User: How does this nanobody sit on its target, the nitrogen regulatory protein P-II from Chitinophagaceae?

Target: MKLLMVTCLKESCNAVAQLFGKASIQVFSMTDVIGKKDGHQASLVDNWFSSGEEEYDSAIIFSFTNEGNAEKAMSLIDEYNDSVSNNFPIRAFVLPVERSNF

Starting nanobody: QVQLAESGGGLVQPGGSLRLSCSASGGIFNKLILGWYRQAPGKQRELVASIINARVEVTNYADSVKGRFTISRDNVEKRVYLEMNNLKPEDTAVYYCNARYKDDEYWGQGTQVTVSS

Expert: The structures and outcomes here are computed predictions, so real binding may differ. Numbering is sequential along each chain, not by an antibody scheme.

Mainly through CDR2, the nanobody lies across two target helices. Its Ile52, Val56 and Val58 cover a largely hydrophobic patch around target Leu19, Leu76 and Tyr80. Arg55 forms a salt bridge with target Glu79, while Asn53 and CDR1's Ile33 meet target Ser83. Thr59 and framework Asn60 hydrogen-bond to target Asn14.

User: Does R55Y/T59V enhance affinity?

Expert: No, predicted affinity is comparable, so the start remains the working design. Tyr55 still rests against target Glu79 but loses the salt bridge, perhaps offset by Asn53's new hydrogen bond there. Val59 keeps the backbone hydrogen bonds to target Asn14 and Gln18, which need no hydroxyl.

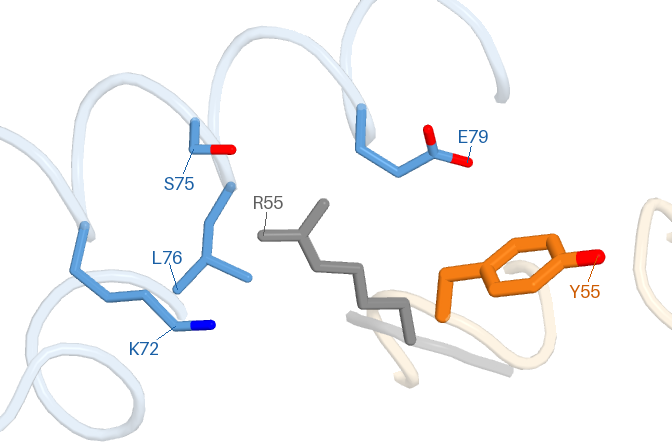
R55Y near target Lys72, Ser75 and Glu79, with the old side chain gray, the new one orange and target residues blue. Throughout, dashed lines are the polar contacts of just the one model drawn; some don't hold up in repeat predictions, and the text doesn't count them.

User: Is N30S/V58I likely to reinforce the interaction?

Expert: No, it likely undermines it. CDR1 position 30 has no stable contact either way, and Ile58 keeps valine's partners while adding target Lys22. These contacts don't explain the drop.

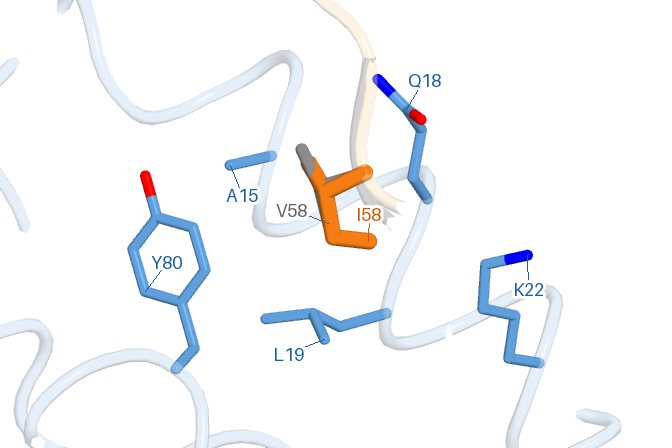
V58I among target Ala15, Gln18, Leu19, Lys22 and Tyr80.

User: N53H/T59N binds about as well as the working design: true or false?

Expert: False; predicted binding is far worse, with no reliable placement. A bulkier histidine may disturb Asn53's fit against target Glu79 and Ser83, but either edit could be responsible.

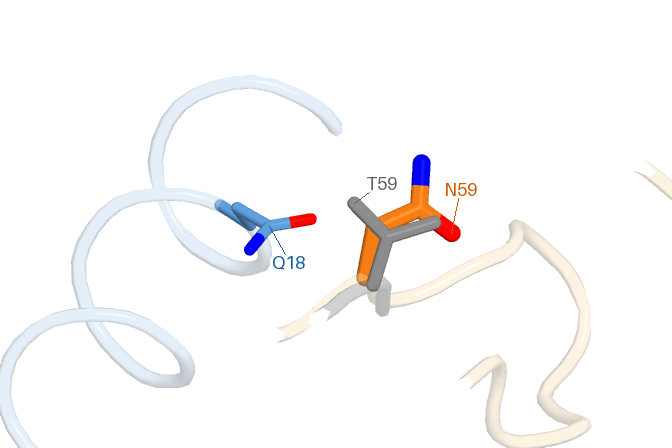
T59N beside target Gln18.

User: Does I52V/K102H improve affinity?

Expert: Yes, predicted affinity improves, and this becomes the working design. The shorter Val52 still meets target Tyr80, CDR3's His102 grazes target Asp82 where lysine made no stable contact, and Asn53 gains a hydrogen bond to target Glu79. Either edit may contribute.

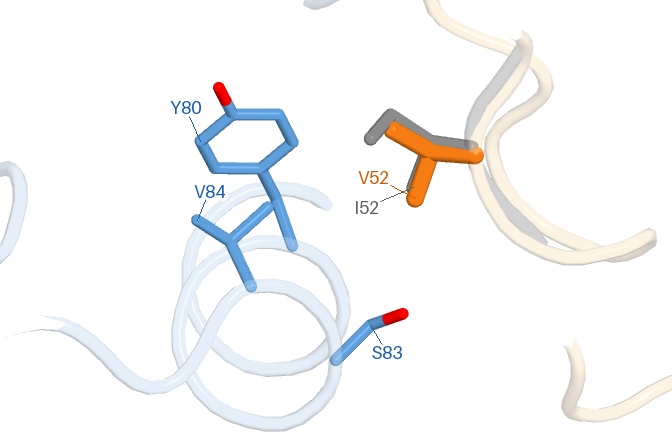
I52V near target Tyr80, Ser83 and Val84.

User: Would K31S/N53Q/V56G/T59I strengthen the interaction?

Expert: No, it is expected to be far weaker, and the pose becomes uncertain. Glycine removes the side chain covering target Leu19 and Leu76, and the longer Gln53 may miss asparagine's hydrogen bonds, though four edits obscure the cause.

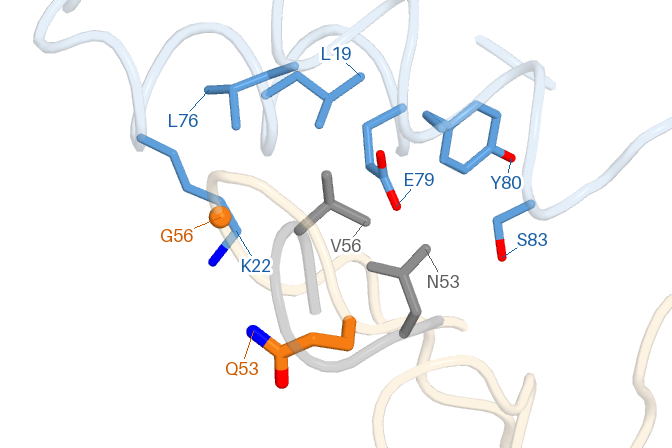
V56G and N53Q, overlaid on the earlier pose, near target Leu19, Leu76, Glu79 and Ser83.

User: L32Y/A54I/R55S/V58I leaves binding about equal: true or false?

Expert: False; it is predicted to bind better and becomes the working design. Ile54 reaches target Glu79 and Tyr80, which alanine did not, plausibly burying more nonpolar surface. Ser55 trades the salt bridge for side-chain and backbone hydrogen bonds to that glutamate. Ile58 keeps valine's partners, and Tyr32 makes no lasting contact. Elsewhere, Asn53 lets go, while His102 hydrogen-bonds to the backbone of target Asp82. The credit belongs to the combination.

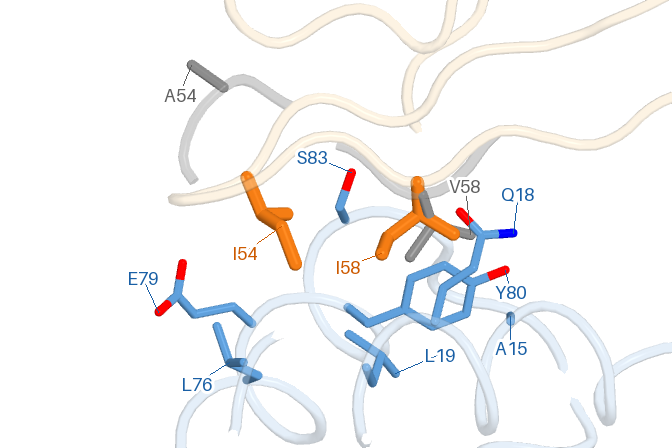
V58I and A54I against target Ala15, Gln18, Leu19, Glu79 and Tyr80.

User: Does V56E/H102S enhance affinity?

Expert: No, predicted affinity falls sharply, with no dependable pose. Val56 lies against target Lys22 and Leu76. Glutamate could pair with the lysine, but may be costly beside the leucine. Serine also removes the His102 ring that meets target Ser85.

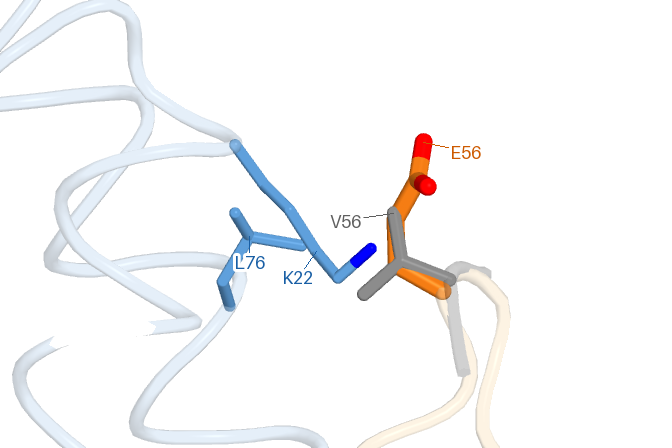
V56E beside target Lys22 and Leu76.

User: Is V52I/V56W likely to reinforce binding?

Expert: No, it likely undermines it severely, leaving the placement unresolved. Ile52 fitted the starting design, so the likelier problem is tryptophan crowding target Lys22 and Leu76.

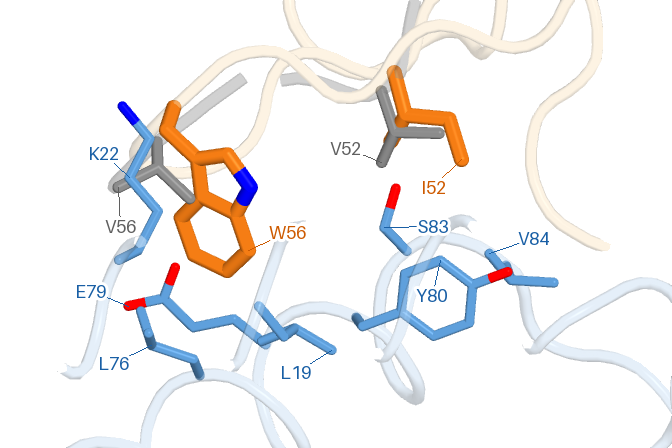
V56W and V52I near target Lys22, Leu76, Tyr80 and Val84.

User: S55T/Y101V binds about equally: true or false?

Expert: False; it is modelled as far worse. Thr55 preserves both hydrogen bonds to target Glu79. In CDR3, Val101 loses tyrosine's light touch on target Ser83, and His102 loses target Asp82 and Ser85. Tyr101 may help position its neighbor.

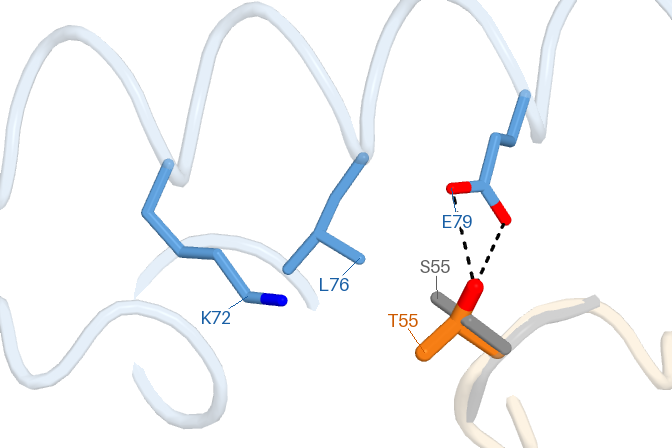
S55T beside target Lys72, Leu76 and Glu79.

User: Does V52I/S55R/I58N/T59S raise affinity?

Expert: No, predicted affinity is far lower, and no convincing pose emerges. Two edits restore starting residues, though in changed surroundings. One suspect is Asn58, a polar group where isoleucine covered target Ala15, Leu19 and Tyr80.

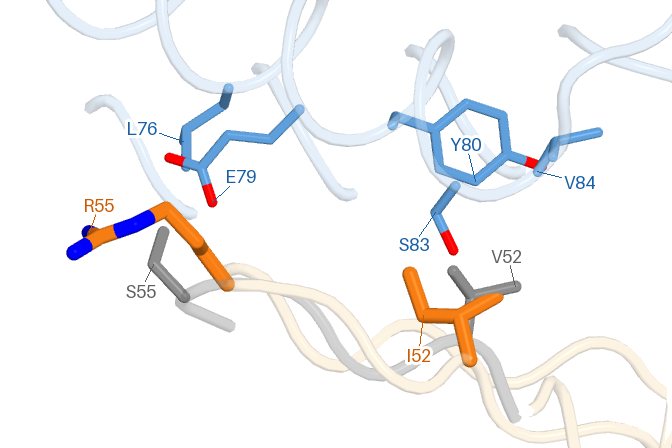
S55R and V52I, overlaid on the earlier pose, near target Glu79, Tyr80 and Val84.

User: Would I54F/V56S reinforce the interaction?

Expert: No, it is expected to be much weaker, without a settled pose. Phenylalanine may not fit isoleucine's space by target Glu79 and Tyr80, while serine offers target Leu76 little nonpolar surface.

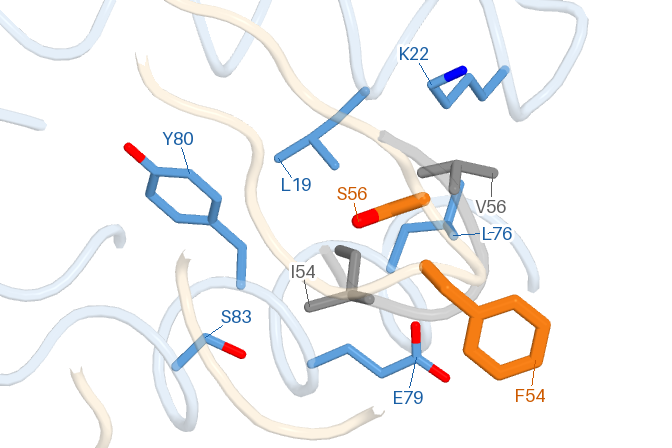
I54F and V56S near target Lys22, Leu76, Glu79 and Tyr80.

User: I54N/I58W matches the working design: true or false?

Expert: False; predicted binding is far worse and the placement unreliable. Both isoleucines rest on target Tyr80, so making one polar and the other bulky probably spoils that packing.

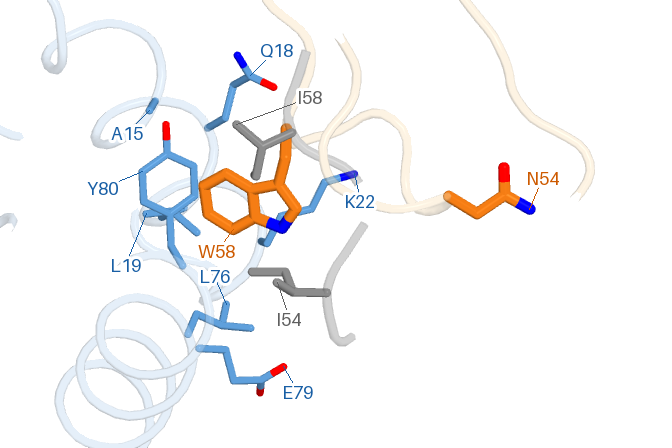
I58W and I54N, overlaid on the earlier pose, around target Leu19, Glu79 and Tyr80.

User: Does I33K/I54F enhance affinity?

Expert: No, predicted affinity is greatly diminished, with no trustworthy pose. Lysine puts a charge where Ile33 now meets hydrophobic target Val84. Phe54 again accompanies a loss, though never alone.

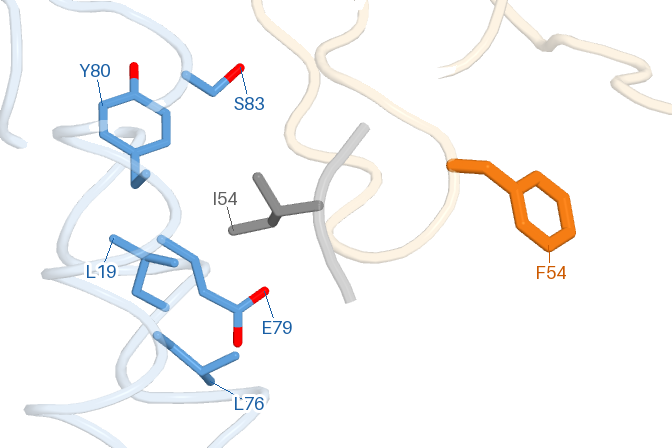
I54F, overlaid on the earlier pose, near target Glu79 and Tyr80.

User: Is I33S/Y101N likely to strengthen the interaction?

Expert: No, it likely weakens it. Ser33 swaps packing on target Val84 for a hydrogen bond to target Ser83, perhaps a poor trade where water competes. Asn101 makes no stable contact, His102 leaves target Ser85, and Thr59 loses its bond to target Asn14.

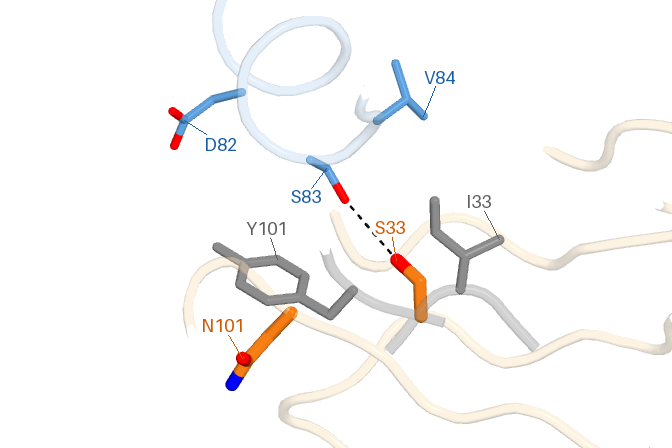
I33S and Y101N near target Asp82, Ser83 and Val84.

User: I33D/Y101I binds about equally: true or false?

Expert: False; it is predicted to be far worse. Asp33 likewise exchanges target Val84 for Ser83. Ile101 doesn't engage, and His102 loses both its contacts, suggesting that hydrophobicity alone cannot replace Tyr101.

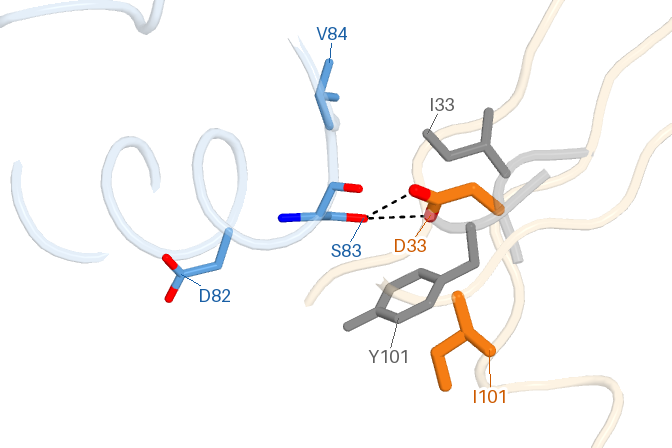
I33D and Y101I near target Asp82, Ser83 and Val84.

User: Does S55Y/I58L improve affinity?

Expert: No, predicted affinity drops steeply and the pose is uncertain. Tyr55 was tolerated earlier, but here replaces a serine bonded to target Glu79. Leu58 branches differently from isoleucine and may fit poorly against target Leu19 and Tyr80.

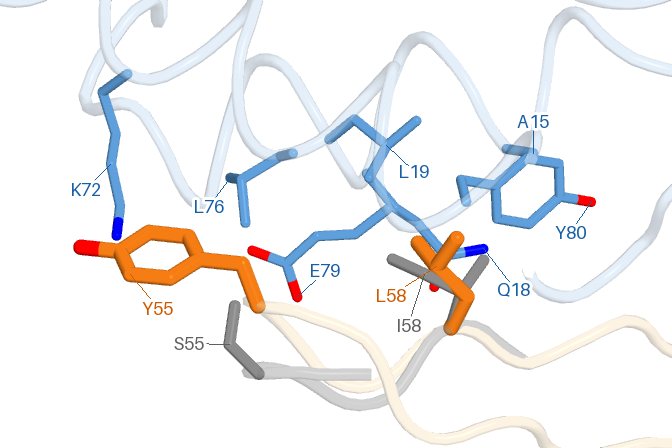
I58L and S55Y, overlaid on the earlier pose, near target Leu19, Glu79 and Tyr80.

User: Would I28D/E105N reinforce the interaction?

Expert: Yes, it is likely reinforced, and this becomes the working design. Neither position, in CDR1 and CDR3 respectively, holds a target contact before or after, so the contacts don't explain the gain.

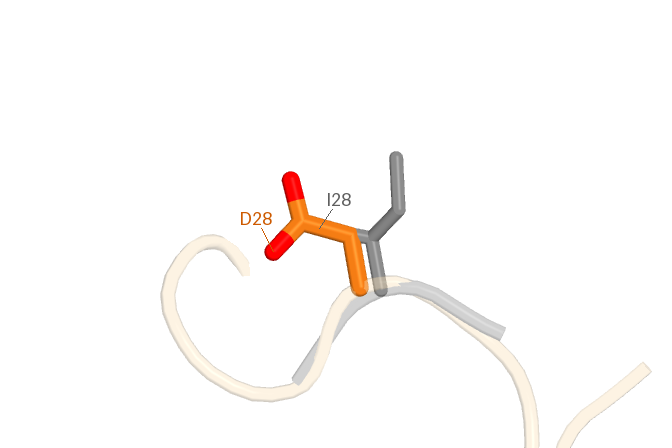
I28D, with no target residue close enough to draw.

User: I54L/Y101N leaves binding about equal: true or false?

Expert: False; modelled binding is far worse. Leu54 keeps target Glu79 and Tyr80, but Val56 slips off target Leu76. Asn101 loses tyrosine's glancing contacts with target Asp82 and Ser83, although His102 gains a hydrogen bond to target Ser85. Similar side chains may still differ in fit.

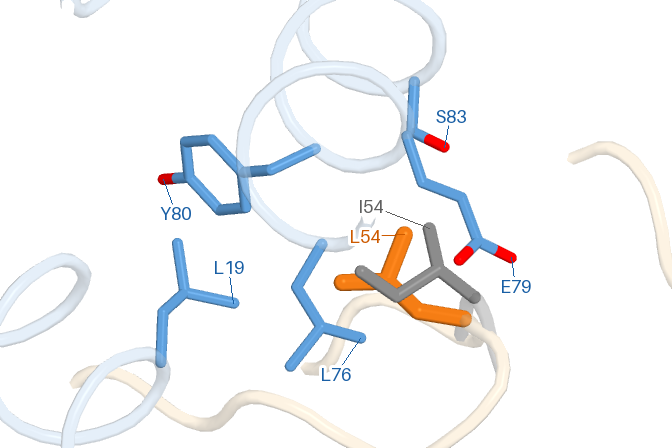
I54L near target Leu76, Glu79 and Tyr80.

User: Does I33H/V56M/T59Q/Y101Q enhance affinity?

Expert: No, predicted affinity is far lower, with no credible placement. The edits replace residues meeting both target helices, including those packed on target Val84 and Leu76, so no single cause stands out.

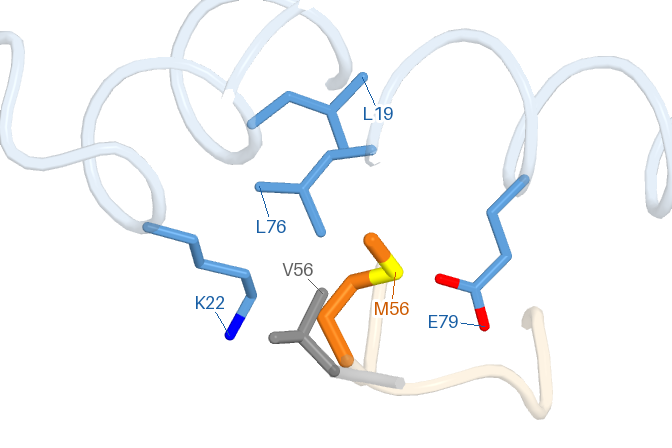
V56M near target Leu19, Lys22, Leu76 and Glu79.

User: Which design comes out best, and what does this target want?

Expert: The best carries I28D/L32Y/I52V/A54I/R55S/V58I/K102H/E105N. It is predicted to bind far better than the start, with a confidently modelled interface.

Final nanobody: QVQLAESGGGLVQPGGSLRLSCSASGGDFNKYILGWYRQAPGKQRELVASIVNISVEITNYADSVKGRFTISRDNVEKRVYLEMNNLKPEDTAVYYCNARYHDDNYWGQGTQVTVSS

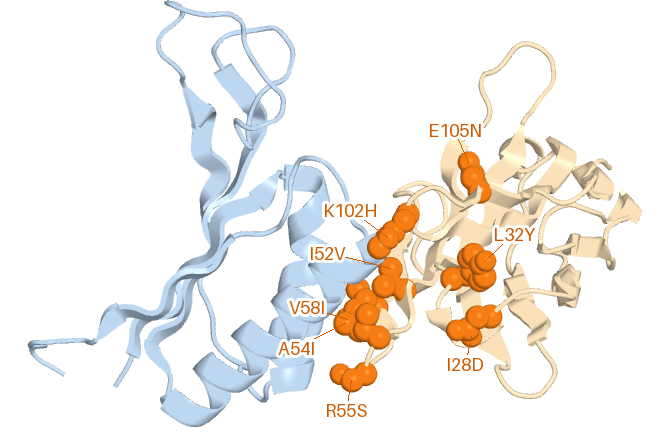
The final complex, with the target pale blue, the nanobody pale orange and side chains that differ from the start as orange spheres.

The predictions favor compact, beta-branched hydrophobic side chains across the two helices: Val52, Ile54 and Ile58 around target Tyr80, Val56 against target Lys22 and Leu76, and Ile33 on target Val84. Polar contacts border this core. The small Ser55 hydrogen-bonds to target Glu79, Thr59 makes a backbone bond to target Gln18, and His102 meets target Asp82 and Ser85.

They also favor keeping Tyr101: its contacts are slight, yet every variant replacing it fares worse. They disfavor aromatic, polar or charged replacements in the core, and even leucine at 54 or 58. Since edits always come in groups, these preferences are inferred from patterns, with none established for a single position.